The target was a winged helix-turn-helix domain-containing protein from Pseudomonas.

Target sequence: MPVPTYDQFIEPILRFLAAHPEGAIAGEAHEAAAVTLGLSEAQRQETISSGQATYKSRSGWAHDRVRSMNPTF

Starting minibinder sequence: MSRRDRRRARRLIVRIADAAERLKGSSRARLRRAIRRLLRRTLRDLGISDADIERLTTFITELLRSGRPVDEIMDASYAAIAAAF

Co-folded model of the target and the binder:
């Protein structure tokens, strides 16, 4: 099964940040989204051309999308 | 590139992706004009030359028309913007 799309990471990132109004480390939000979306080990190991994990790239962009919607995040 | 510059560049790329989605099916020229406007708003404030902005406009417009997954386009666009610093 393919890694969830950039769009699919948006809601779990949003939910995590909303649940942590005290603030959270970016890596924690990205990992929480991966857990929520049920990523397999094979999905976690897929990489983009730069060598970065695909799910980290997509969750990072989704995180930035969520912050553009509400800068307090 | 500072942490603030990096954050602004990434927000710009998110806005570009959103604009491209809204302009799906538009002409190349309409897309290019939208991308140029978005790049100018952010990159001139960050000291990027108009020549580099024009080059980036061309590159990113062609990436957006390439049919690649959006996250790959965003990564490549970020790398190109970062190289202009």
């Amino acid at each position: 099964m393919p890694v969830p799309t950039y769009d699919q990471f948006i809601e779990p990132i949003l939910r995590f940040l909303a649940a942590h109004p005290e603030g959270a480390i970016a890596g924690e939000a990205h990992e929480a989204a991966a857990v929520t979306l049920g990523l397999s080990e094979a999905q976690r190991q897929e990489t983009i051309s730069s060598g970065q994990a695909t799910y980290k790239s997509r969750s990072g962009w989704a995180h930035d999308r969520v912050r553009s919607m509400n800068p307090t995040f | 590139m500072s942490r603030r510059d990096r954050r602004r560049a990434r927000r710009l790329i998110v806005r570009i992706a959103d604009a491209a989605e809204r302009l799906k099916g538009s002409s190349r020229a309409r897309l290019r004009r939208a991308i140029r406007r978005l790049l100018r708003r952010t990159l001139r404030d960050l000291g990027i030359s108009d020549a580099d902005i024009e080059r980036l406009t061309t590159f990113i417009t062609e990436l957006l028309r390439s049919g690649r997954p959006v996250d790959e386009i965003m990564d490549a666009s970020y790398a190109a913007i970062a190289a202009a610093f």

All structures and binding effects here are model predictions, and experiments might show something different.

The first design carried Arg10→Leu, which I'd call a heavy loser for predicted binding. Arg10, on the binder's first helix, had rested against the target's Trp61 and Asp64 and formed a salt bridge with the latter. Leucine is shorter and uncharged, which probably explained why the variant could not be reliably placed on the target.

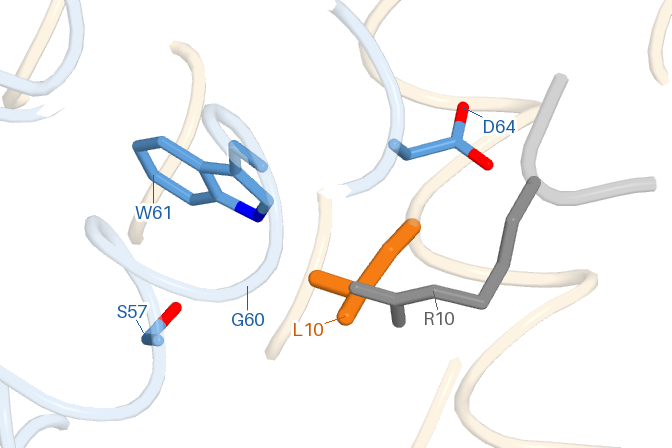
Arg10→Leu near the target's Trp61 and Asp64, with the old side chain gray, the new one orange and target residues blue. Each close-up shows one of several predicted models, with close polar atoms joined by dashes; the text follows the consensus of the predictions, so the two can differ.

Binding-wise, the Arg10→Lys + Asp18→Glu + Asp71→Glu variant was predicted to be impaired. Every charge was conserved, and Glu18 still paired with the target's Arg65. However, Lys10 and Glu71 (on the fourth helix) only touched the target's Asp64 and Arg58, respectively, without the former salt bridges. Side-chain geometry seemed to matter alongside charge, though no single mutation could be blamed.

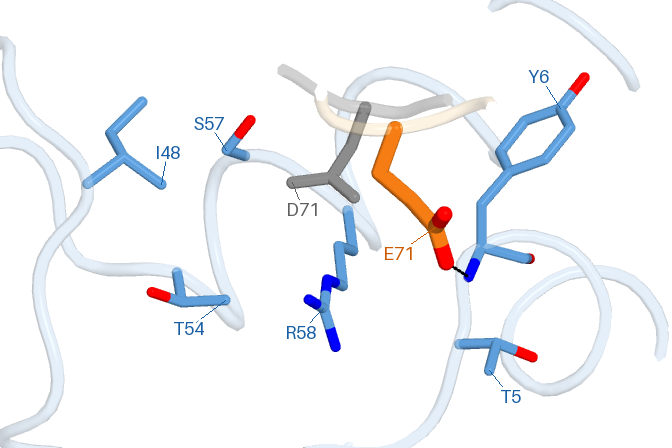
Asp71→Glu beside the target's Arg58, Ser57 and Tyr6.

With Arg10→Tyr + Ile13→Asp + Asp71→Tyr, the binder's modelled hold loosened greatly, and no dependable complex emerged. The tyrosines removed the charges that had paired with the target's Asp64 and Arg58, while Asp13 put a carboxylate where isoleucine had covered the target's Trp61. Any of these could have been costly.

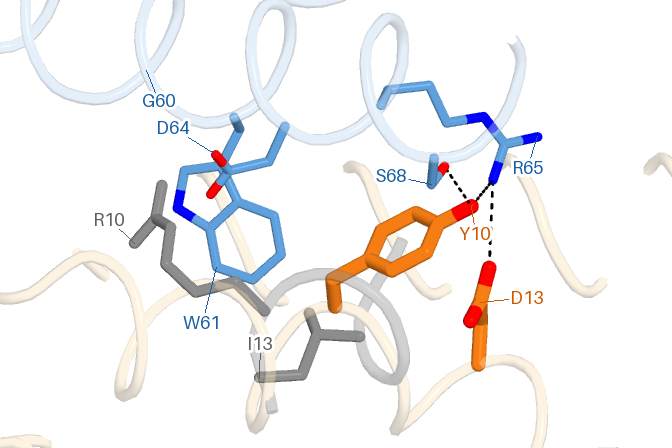
Arg10→Tyr + Ile13→Asp near the target's Trp61, Asp64 and Arg65.

I judged Ile13→Leu + Met74→Phe + Asp75→Thr a major loser for computed binding, with no trustworthy binding mode. All the original residues had met the target's Trp61. Met74 had also reached the target's Tyr6, and Asp75 had hydrogen-bonded to its Ser57 and Trp61. Reshaping so much around one ring plausibly spoiled the fit, but the individual effects could not be separated.

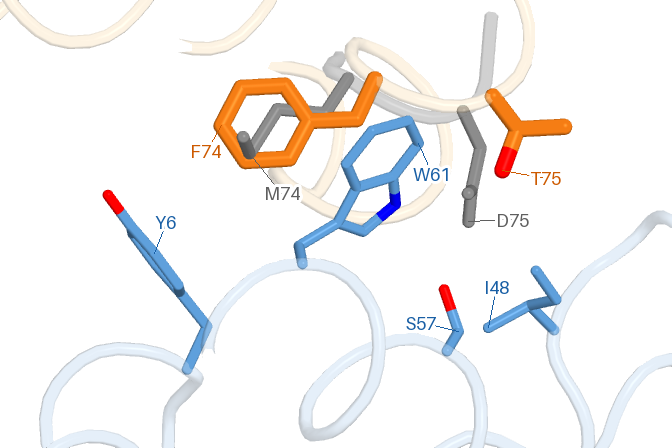
Met74→Phe + Asp75→Thr near the target's Tyr6, Ser57 and Trp61.

For Asp18→Glu alone, predicted binding was impaired. Like the aspartate, the glutamate lay against the target's Arg65 and formed a salt bridge with it, so the contacts did not explain the decline. A longer, more flexible side chain may simply have cost more to hold in place.

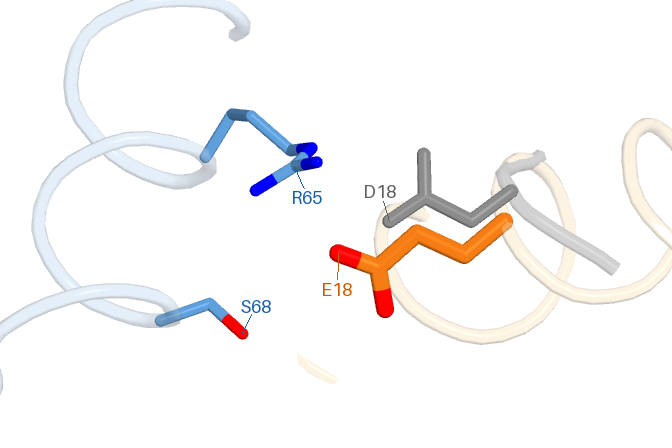
Asp18→Glu beside the target's Arg65 and Ser68.

With Ile13→Phe, the predicted grip loosened sharply, and the binder's placement became uncertain. Isoleucine had made a compact hydrophobic contact with the target's Trp61. Phenylalanine is hydrophobic too, so I suspected that its broad, rigid ring was too much for the space.

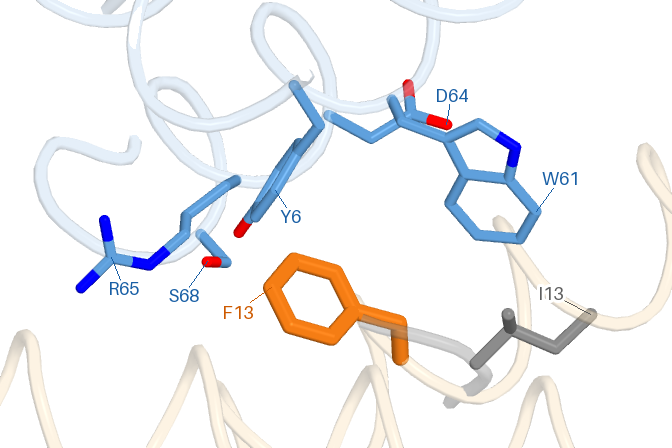
Ile13→Phe near the target's Tyr6, Trp61 and Arg65.

I'd call Glu21→Arg a winner for predicted binding. Glu21, farther along the binder's first helix, had made no lasting contact with the target, whereas arginine formed a salt bridge with the target's Asp7. The charge reversal apparently extended the interface to an unused acidic partner. This design became the current lead.

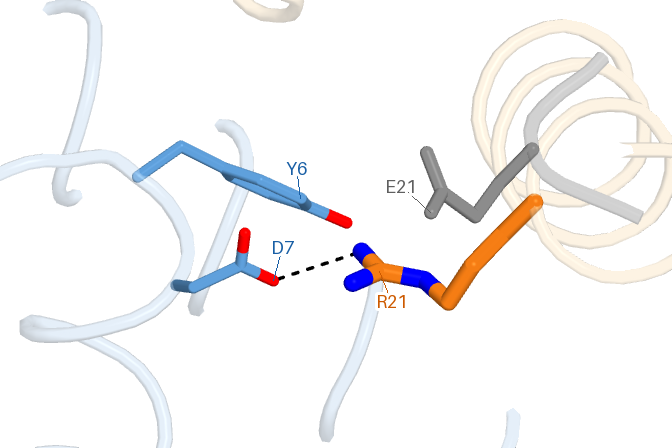
Glu21→Arg beside the target's Tyr6 and Asp7.

In binding terms, the Glu62→Arg variant was computed to be improved. Position 62 lay on the binder's third helix, and neither residue there touched the target consistently, so the contacts offered no explanation. An indirect effect on the binder's fold or overall charge was possible. The mutation joined Arg21 in the current lead.

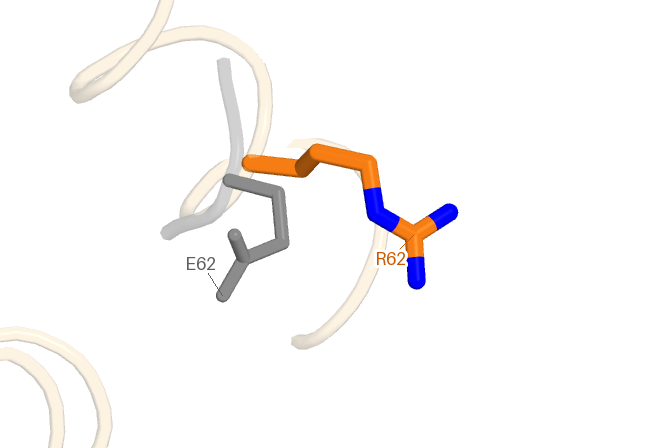
Glu62→Arg, with no target residue close enough to be drawn.

With Val14→Arg, the modelled hold weakened drastically, leaving no reliable docking arrangement. Val14, on the binder's first helix, had nestled among the target's Trp61, Asp64 and Arg65. Arginine might have paired with that aspartate, but more likely it was too large for the site and was repelled by the target's arginine.

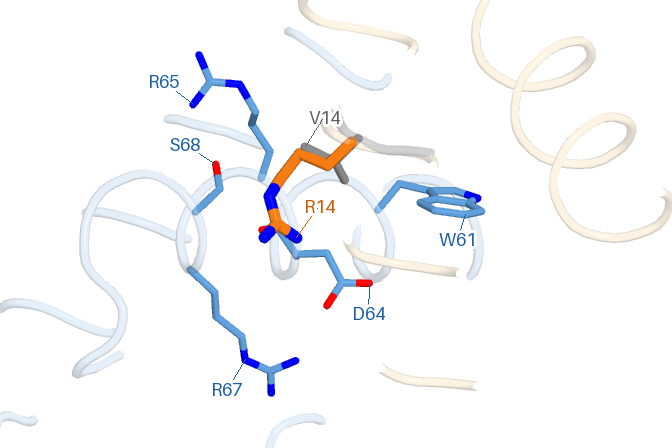
Val14→Arg laid onto the earlier design's pose, near the target's Trp61, Asp64 and Arg65.

I counted Val14→Leu as a substantial loser for predicted binding. Leucine still touched the target's Trp61, Asp64 and Arg65, but the binder's Asp18 no longer packed against that arginine, and its Arg21 lost the salt bridge to the target's Asp7. The extra bulk seemed to have nudged the first helix out of position.

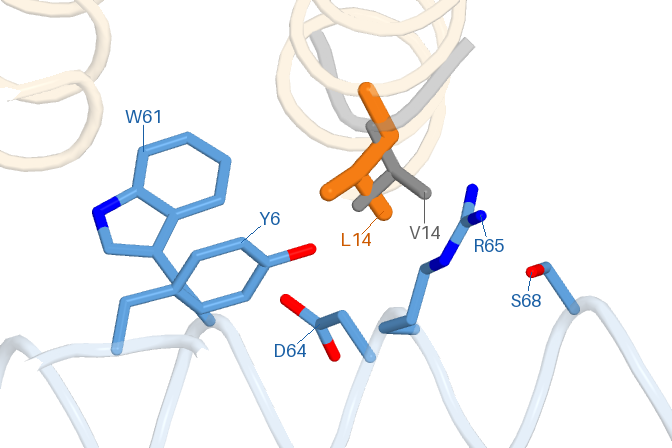
Val14→Leu among the target's Trp61, Asp64 and Arg65.

Binding-wise, the Met74→Phe variant was predicted to be severely impaired. Phenylalanine kept methionine's contacts with the target's Tyr6 and Trp61, yet the binder's neighboring Asp75 lost its hydrogen bond to the target's Ser57. Flexible methionine could probably mold itself to those aromatic residues in a way that a rigid ring could not.

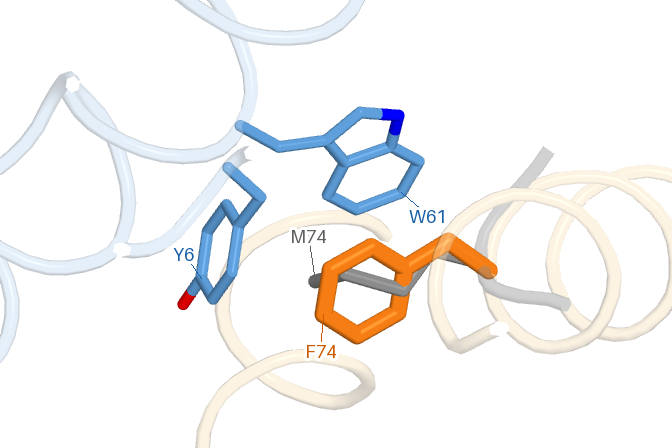
Met74→Phe beside the target's Tyr6 and Trp61.

With Val14→His + Arg21→Asn + Val70→Trp, the computed hold loosened greatly, and no convincing complex was found. Histidine again enlarged position 14, asparagine removed the charge facing the target's Asp7, and tryptophan replaced a small fourth-helix residue that had touched the target's Tyr6. Crowding and the missing charge were both plausible causes.

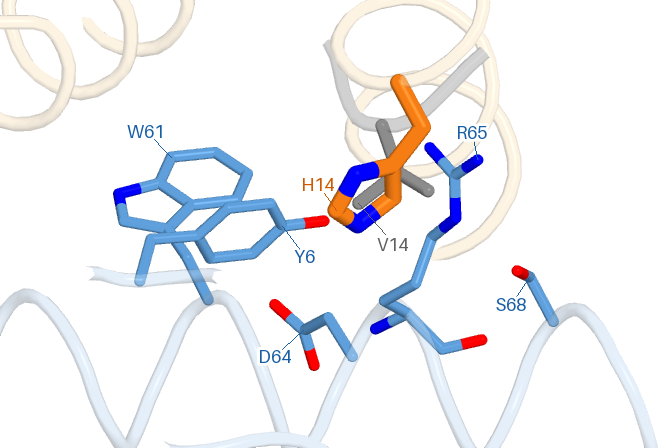
Val14→His near the target's Trp61, Asp64 and Arg65.

I'd call Ile13→Leu on its own roughly neutral for predicted binding. Leucine preserved the contact with the target's Trp61, and the binder's Asp71 gained one with the target's Tyr6, without a clear benefit. An aliphatic residue of the same size thus seemed acceptable, suggesting that the earlier setback with Leu13 owed more to its companion mutations. The current lead kept isoleucine.

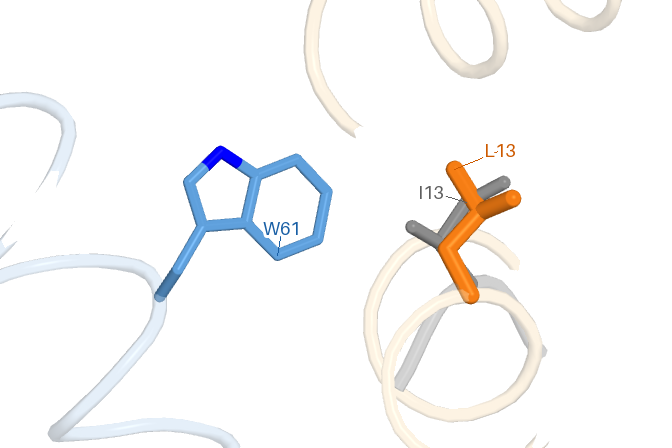
Ile13→Leu beside the target's Trp61.

For the Ala17→Ile + Asp45→Glu + Tyr78→Phe variant, predicted binding was improved. Positions 17 and 45, on the binder's first and second helices, had no persistent target contact before or after. On the fourth helix, Phe78 lay against the target's Trp61, as tyrosine had. Shedding the hydroxyl may have suited that hydrophobic contact, or the other mutations may have steadied the binder, but the contacts did not settle it. All three passed into the current lead.

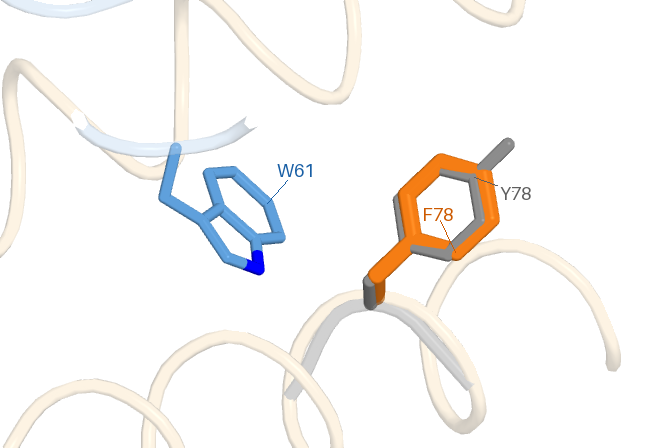
Tyr78→Phe beside the target's Trp61.

With Arg21→Tyr, the binder's expected hold loosened considerably. The salt bridge to the target's Asp7 disappeared, and tyrosine found no stable contact in its place. Together with the earlier gain over glutamate, this suggested that the position needed a positive charge with enough reach.

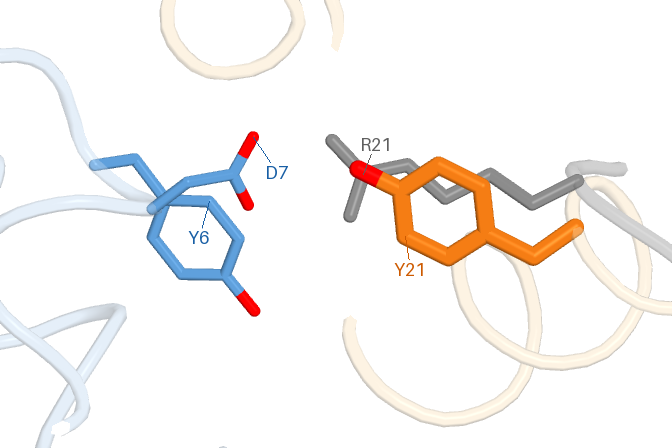
Arg21→Tyr near the target's Tyr6 and Asp7.

I rated Arg10→Gln a heavy loser for modelled binding. Glutamine still leaned on the target's Trp61 but did not replace the salt bridge to its Asp64. Considering the leucine, lysine and tyrosine variants too, I inferred that arginine's long reach and charged guanidinium group were both useful here.

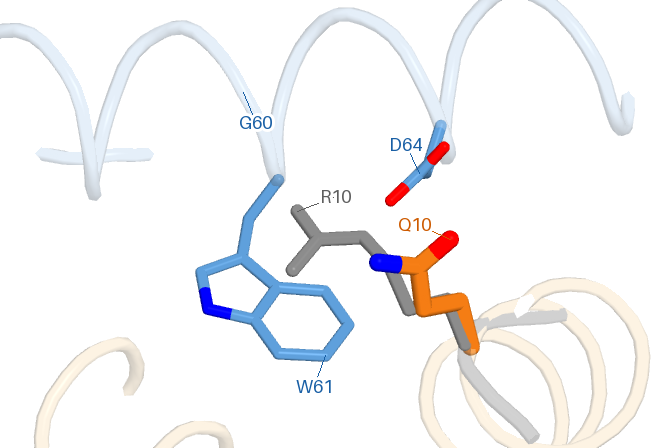
Arg10→Gln near the target's Gly60, Trp61 and Asp64.

The best design overall carried Ala17→Ile + Glu21→Arg + Asp45→Glu + Glu62→Arg + Tyr78→Phe. It was predicted to bind far better than the starting design, and its interface was modelled with confidence.

Final sequence: MSRRDRRRARRLIVRIIDAARRLKGSSRARLRRAIRRLLRRTLRELGISDADIERLTTFITRLLRSGRPVDEIMDASFAAIAAAF

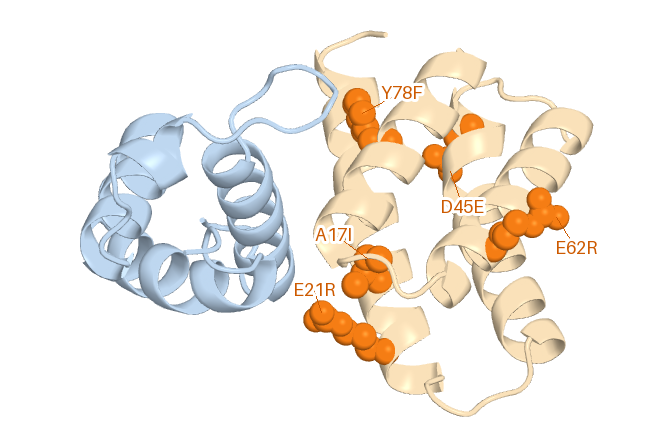
The whole final complex, with the target pale blue, the binder pale orange and the side chains that differ from the start as orange spheres.

The predictions favored a binder whose first and fourth helices closely surrounded the target's Trp61. That meant isoleucine or leucine at binder position 13, flexible methionine at 74 and an aromatic ring at 78, with Asp75 hydrogen-bonding to the target's Ser57 and Trp61. Small valines sat alongside, at 14 against the target's Asp64 and Arg65 and at 70 against its Tyr6. Positions 70, 75 and 78 were never changed alone, so their preferences were less certain.

Around this core, the predictions favored complementary charges: binder Arg10 for target Asp64, Arg21 for Asp7, Asp18 for Arg65 and, more tentatively, Asp71 for Arg58. They argued against enlarging position 14, putting phenylalanine at 13 or 74, removing the charge at 10 or 21, and lengthening the acidic side chain at 18.